Designing a minibinder against a tail completion protein

This site on the tail completion protein mixes greasy and charged chemistry. Hydrophobic side chains on a helix and a neighboring strand are bordered by lysines and acidic residues, so a binder must cover the nonpolar surface without stranding charges away from water.

Target sequence: MPSLVSGGTFTNNWKNILDKLRSVLRTEFKGALPVYIGEQGNEGTQFLRLDPVGSELSEYGVNSEMREFTINVFYYFAEHNIKKTALDHVLRYVSRIEALIHDNITMTLADSSSAFNCRFETTELNPDEESGVYVVQWEYKCQHVGNLD

Starting binder: SEEEELREAFERLRRRIEREIRQPRDEDDEDVFTAAELREKLRELQEMAAFPGVSMRTVVKIIKLFLKLIQ

Backbone model:
Amino acid sequence: MPSLVSGGTFTNNWKNILDKLRSVLRTEFKGALPVYIGEQGNEGTQFLRLDPVGSELSEYGVNSEMREFTINVFYYFAEHNIKKTALDHVLRYVSRIEALIHDNITMTLADSSSAFNCRFETTELNPDEESGVYVVQWEYKCQHVGNLD
Amino acid sequence: SEEEELREAFERLRRRIEREIRQPRDEDDEDVFTAAELREKLRELQEMAAFPGVSMRTVVKIIKLFLKLIQ
């Protein structure tokens, strides 16, 4: 993803949103559940991944713009030995992650601005019982008002 | 509608669990749900469906996973 840098002060709304979302998720699980941004370095039998998808301009003001950001959130786990424990895993982790996101409909970002209307829009659950790999995918959306000064 | 889809999913699950409990079961097998486990998981799903913050579509998908795992 290309990065645009203006002179002097730099604000990277993508980085601020991704970092905050990652922090919210990591804090809930006290760091025990790895949260990766992008596909590099994804390791282990259980993790979350955040994939930025894009943003869209929704409103334009005199000195401001409102954008809606879309992130794919993946919860990945592998269970090769006892398949019925996969249900326990899904019940416990997926419900907790969804509840957490919907309990954080507003997030204060590192630059003190806010992301708001933060929510999961869709959910896909793709079990592969033969391989023992389960992937839950959410479409996460949030809105942010950027200063154009 | 999501409500109708959820209702249908729970009805299918309830019927499947009732059928499984009536049949002989090898509860020493680690991959076989005991009758107690089947009832407990149904109750947990019902509680989850009523929990604020968890979407109906997510519950439907988890019910479908449960149905596959019972087989």
């Amino acid at each position: 993803m290309p990065s645009l840098v203006s002179g002097g002060t730099f604000t990277n709304n993508w980085k601020n949103i991704l970092d905050k979302l990652r922090s919210v998720l990591r804090t809930e699980f006290k760091g025990a559940l790895p949260v990766y941004i992008g596909e590099q370095g994804n390791e282990g039998t259980q993790f979350l991944r955040l994939d930025p998808v894009g943003s869209e301009l929704s409103e334009y003001g005199v000195n401001s713009e409102m954008r809606e950001f879309t992130i794919n959130v993946f919860y990945y786990f592998a269970e090769h030995n006892i398949k019925k424990t996969a249900l326990d895993h899904v019940l416990r982790y997926v419900s907790r992650i969804e509840a957490l996101i919907h309990d954080n409909i507003t997030m204060t970002l590192a630059d003190s601005s806010s992301a708001f209307n933060c929510r999961f829009e869709t959910t896909e659950l793709n079990p592969d019982e033969e391989s023992g790999v389960y992937v839950v995918q959410w479409e996460y959306k949030c809105q942010h008002v950027g200063n154009l000064d | 509608s999501e409500e109708e889809e959820l209702r249908e999913a729970f009805e299918r699950l309830r019927r499947r669990i009732e059928r499984e409990i009536r049949q002989p079961r090898d509860e020493d097998d680690e991959d076989v749900f005991t009758a107690a486990e089947l009832r407990e998981k149904l109750r947990e799903l019902q509680e989850m469906a009523a929990f604020p913050g968890v979407s109906m579509r997510t519950v439907v998908k988890i019910i479908k996973l449960f149905l596959k795992l019972i087989q």

All structures and outcomes here are computed predictions, untested by experiment. Mutations are always in the 71-residue binder, and residues numbered 81 or higher belong to the target.

1. What follows from T to S at position 58 and L to F at position 65, both in the binder's third helix? T58 hydrogen-bonds to target E98 and T123, while L65 rests against V90, L125 and P127. Predicted affinity increases, and this design becomes the current lead. S58 keeps both hydrogen bonds, and F65 adds contacts with A86, L87 and Y134. The larger ring probably fills the hydrophobic space between helix and strand better, though neither mutation is tested alone.

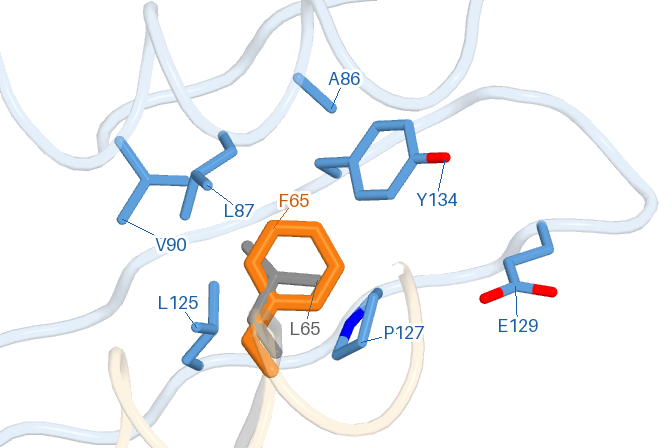
L to F at position 65, with the old side chain gray, the new one orange, and target residues including L87, V90 and Y134 blue. Each close-up shows one of several predicted models, with close polar atoms joined by dashes; the description keeps to bonds found in a majority of the models.

2. How does the lead respond to F to I at position 33 and R to Y at position 57? Loop residue F33 lies against target K84 and L87, and R57 in the third helix has no steady partner. The design underperforms badly in silico, with no reliable binding pose. Isoleucine may cover less of that surface than a flat ring, although the tyrosine could also contribute.

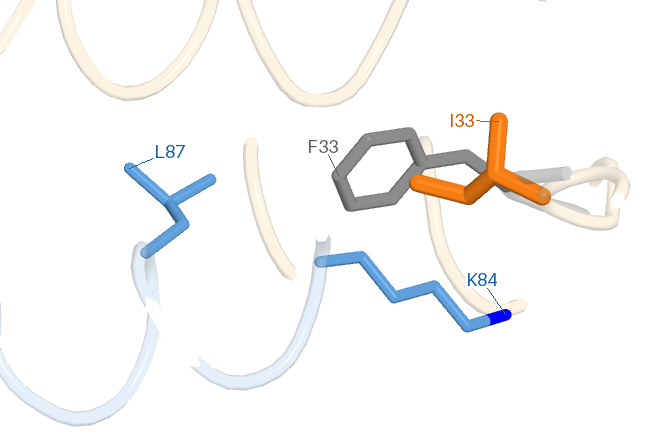
F to I at position 33, overlaid on the earlier pose beside target K84 and L87.

3. What about E to P at position 30, F to W at position 51 and G to P at position 53, all in loops? E30 touches target I82 and makes a backbone hydrogen bond to K84, F51 contacts A99, and G53 grazes E98, A99 and H102. This design comes out ahead in the prediction and takes the lead. P30 loses I82 but keeps the hydrogen bond, W51 adds S95, and P53 meets A99 while its backbone bonds to H102. Stiffer loops and a broader ring may both help.

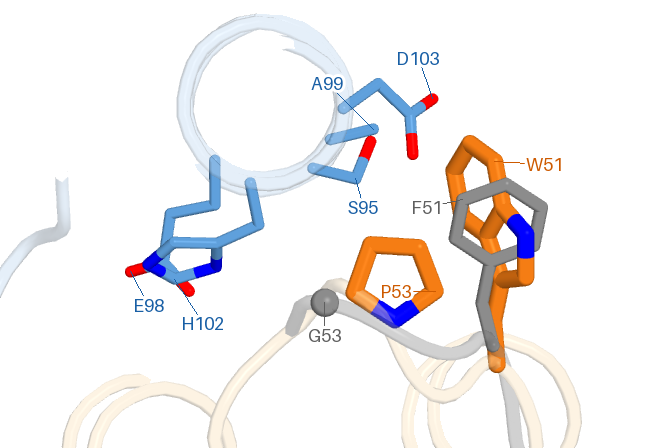
G to P at position 53 and F to W at position 51, near target S95, A99 and H102.

4. Do V to I at position 32 and K to R at position 41 make a difference? The loop backbone at V32 hydrogen-bonds to target K84, while K41 in the second helix lies on L87 and forms a salt bridge with D88. Predicted affinity decreases sharply, and no dependable pose emerges. Both mutations preserve chemical character, and the contacts do not explain so large a loss.

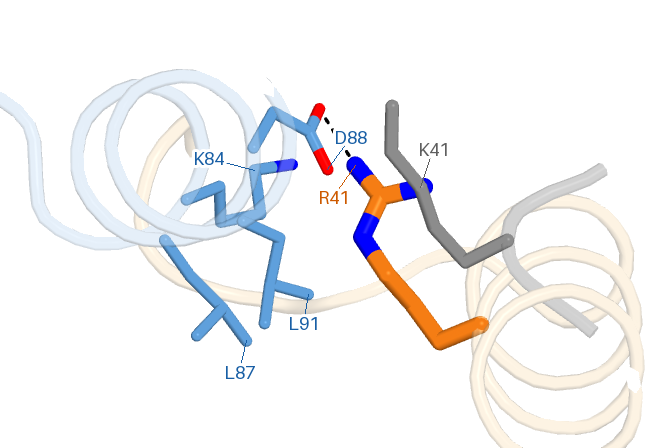
K to R at position 41, near target L87 and D88.

5. What comes of D to Q at position 31, A to N at position 50 and K to M at position 68? Loop residue D31 skims target N81 through K84, A50 in the second helix has no stable contact, and K68 in the third just reaches P127. The design falls far behind in the prediction, its placement uncertain. Such light contacts offer no clear cause.

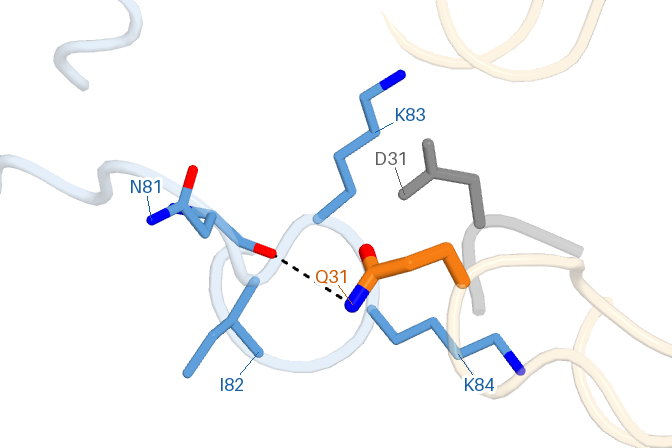
D to Q at position 31, beside target N81 through K84.

6. How do L to N at position 45 and S to D at position 58 fare? L45 in the second helix presses against target L91, and S58 hydrogen-bonds to E98 and T123. In silico, the pair greatly underperforms and yields no trustworthy pose. Asparagine probably weakens a hydrophobic contact, while aspartate would put a negative charge beside E98.

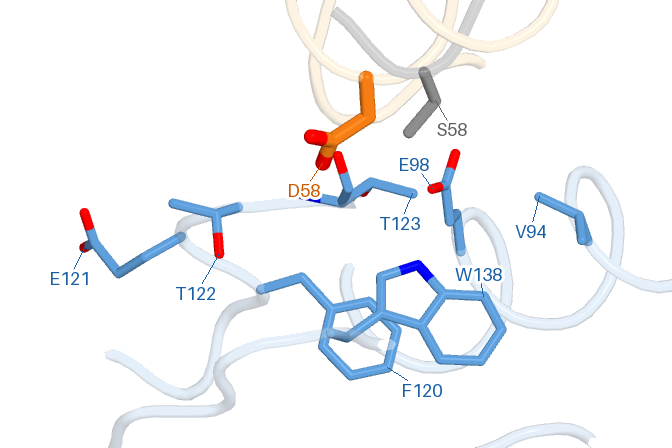
S to D at position 58, near target E98 and T123.

7. What happens with D to T at position 31, F to A at position 65 and F to R at position 66? D31 brushes target N81 through K84, F65 sits between the target's helix and strand, and F66 covers L87. Predicted affinity decreases steeply, leaving the pose unresolved. Removing one ring and replacing its neighbor with a charge plausibly strips the hydrophobic center of the interface.

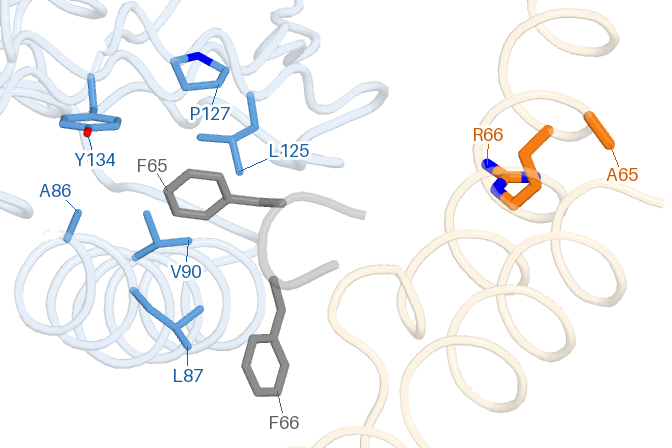
F to A at position 65 and F to R at position 66, overlaid on the earlier pose near target L87, V90 and L125.

8. Where do D to Y at position 31 and F to I at position 65 leave the design? D31 has only glancing contacts around target I82, whereas F65 reaches from A86 and L87 across to P127 and Y134. It comes out far behind in the prediction, without a credible pose. Isoleucine is hydrophobic but may be too short to span that space, and the bulky tyrosine could share the blame.

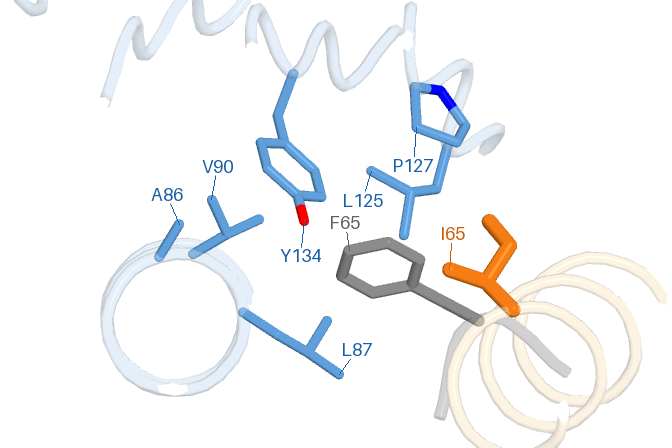
F to I at position 65, among target L87, V90, P127 and Y134.

9. What is the effect of F to D at position 33, K to W at position 41 and P to W at position 53? F33 contacts target K84 and L87, K41 touches L87 and pairs with D88, and P53 meets A99 and H102. The design underperforms heavily in silico and cannot be placed reliably. Lost packing around L87 and the missing salt bridge are plausible causes.

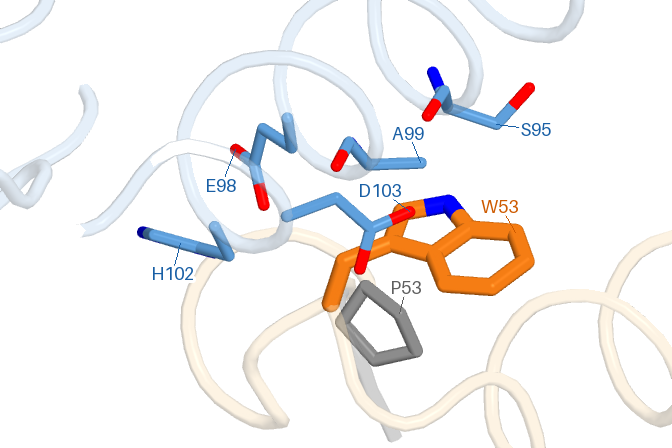
P to W at position 53, overlaid on the earlier pose near target A99 and H102.

10. How does a design with D to F at position 31, K to R at position 61 and F to A at position 65 compare? D31 grazes target N81 through K84, K61 in the third helix forms a salt bridge with E124, and F65 nestles against V90, L125 and their neighbors. Predicted affinity decreases greatly, with no convincing pose. Loss of the F65 ring is again a suspect, though other mutations accompany it.

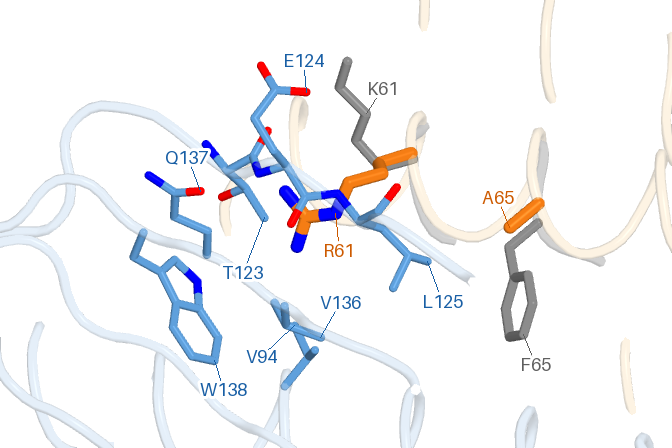
F to A at position 65 and K to R at position 61, overlaid on the earlier pose near target E124 and L125.

11. What do two charge reversals, R to E at position 16 and K to E at position 61, bring? R16 in the first helix has no lasting target contact, and K61 pairs with target E124. The design outperforms the current lead in silico and replaces it. E61 gives up the salt bridge but lies against E124 and hydrogen-bonds to the backbone of L125, while E16 finds no steady partner. The backbone bond may outweigh the nearby like charge, although position 16 could act indirectly.

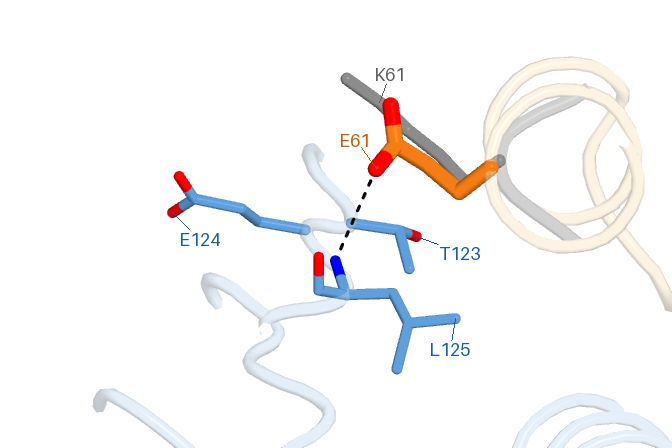
K to E at position 61, beside target T123, E124 and L125.

12. What results from D to L at position 31, P to V at position 53 and S to R at position 58? D31 now touches target I82 and bonds to the K83 backbone, P53 meets A99 and H102, and S58 bonds to E98 and T123. The prediction puts this design far behind, with no settled pose. Leucine's side chain cannot hydrogen-bond, and arginine may be too long for serine's place.

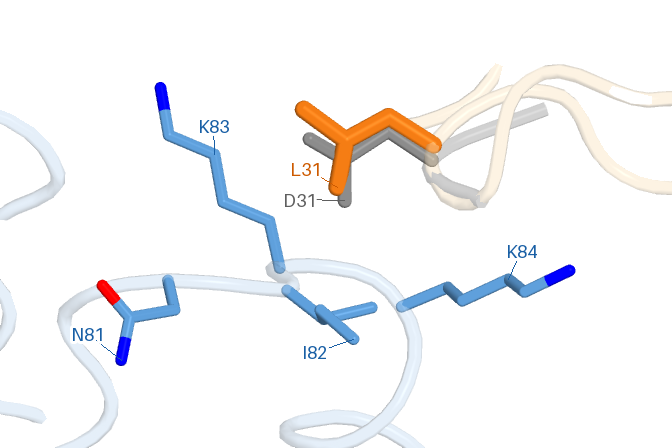
D to L at position 31, overlaid on the earlier pose beside target I82 and K83.

13. How do D to Q at position 31, E to I at position 44 and L to I at position 67 play out? D31 contacts target I82 and K83, E44 in the second helix sits near the similarly charged D88, and L67 in the third has no regular partner. Predicted affinity increases, giving a new lead. Q31 bonds to the backbones of both N81 and K83, I44 meets L91, and I67 makes no steady contact. Trading repulsion for hydrophobic packing probably helps, as may the added hydrogen bond. Q31 also appears in design 5, which suggests that the loss there involves its companion mutations or the different background.

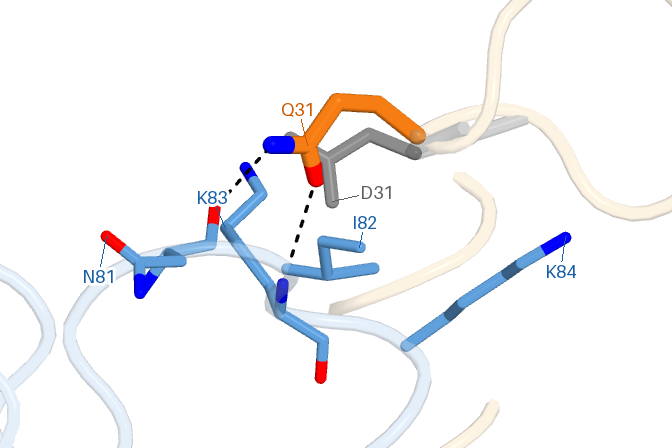
D to Q at position 31, near target N81, I82 and K83.

14. What changes with E to K at position 61 and K to R at position 68? E61 touches target E124 and bonds to the L125 backbone, while K68 only brushes P127. The design underperforms by a wide margin in silico and lacks a reliable pose. Losing the backbone bond may matter, but earlier leads carry K61, so that is at most a partial explanation.

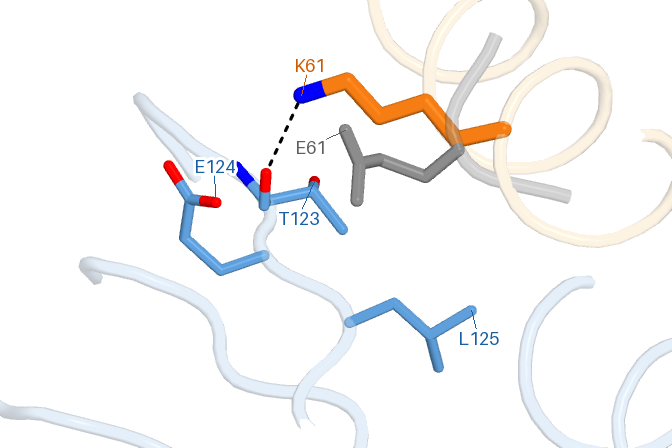
E to K at position 61, beside target E124 and L125.

15. What about S to K at position 58, F to I at position 65 and F to Y at position 66? S58 bonds to target E98 and T123, F65 spans helix and strand, and F66 lies on L87. Predicted affinity decreases markedly, and the pose is uncertain. Crowding at 58, poorer filling at 65 or a hydroxyl facing nonpolar surface at 66 could each contribute.

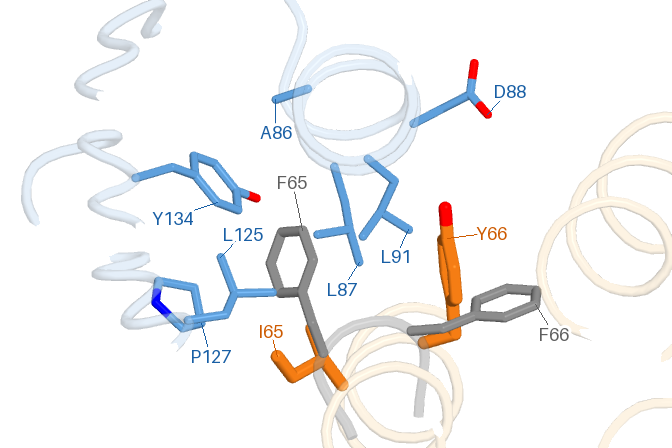
F to I at position 65 and F to Y at position 66, near target L87, L125 and Y134.

16. How does the lead take L to Q at position 45 and W to D at position 51? L45 contacts target L91, and W51 covers S95 and A99. This design comes out far behind in the prediction, with no well-defined pose. Both mutations put polar groups in place of hydrophobic ones, probably loosening the packing along the target helix.

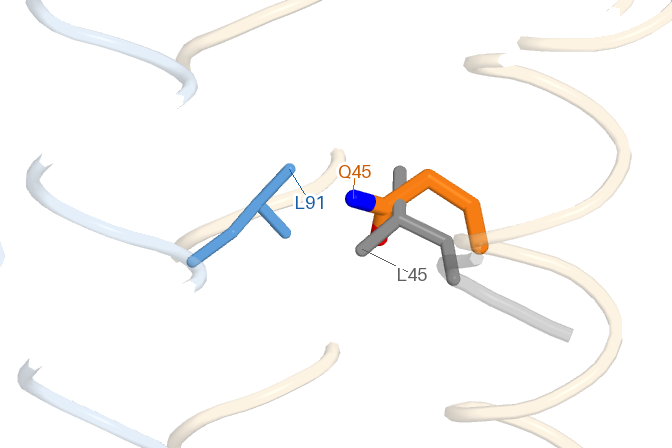
L to Q at position 45, overlaid on the earlier pose beside target L91.

Design 13 is the best overall, carrying its own mutations and those of designs 1, 3 and 11. Its interface is confidently modelled, and it comes out far ahead of the start in the prediction.

Final binder: SEEEELREAFERLRREIEREIRQPRDEDDPQVFTAAELREKLRILQEMAAWPPVSMRSVVEIIKFFIKLIQ

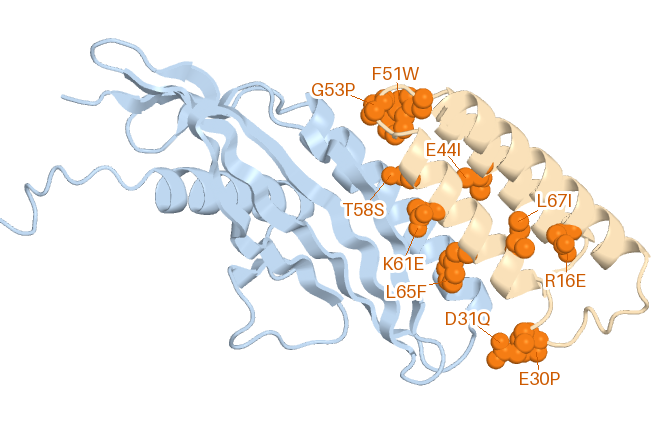
The final complex, with the target pale blue, the binder pale orange and side chains that differ from the start as orange spheres.

The predictions favor hydrophobic cover along the target helix: binder F33, F66 and L69 on L87, then I44, L45, M48 and I62 around L91, and W51 and P53 over A99. An aromatic ring at position 65 links this surface to the target's strand. At the edges, they favor a small hydroxyl side chain at 58 for E98 and T123, glutamine at 31 and glutamate at 61 for target backbone groups, and retained salt bridges from binder E37 to K84 and K41 to D88.

The same predictions argue against removing the rings at 33 and 65, placing polar residues at 45, 51 or 66, putting either charge at 58, and leaving an acid beside target D88. Because every design changes several positions together, these preferences remain inferences from combinations.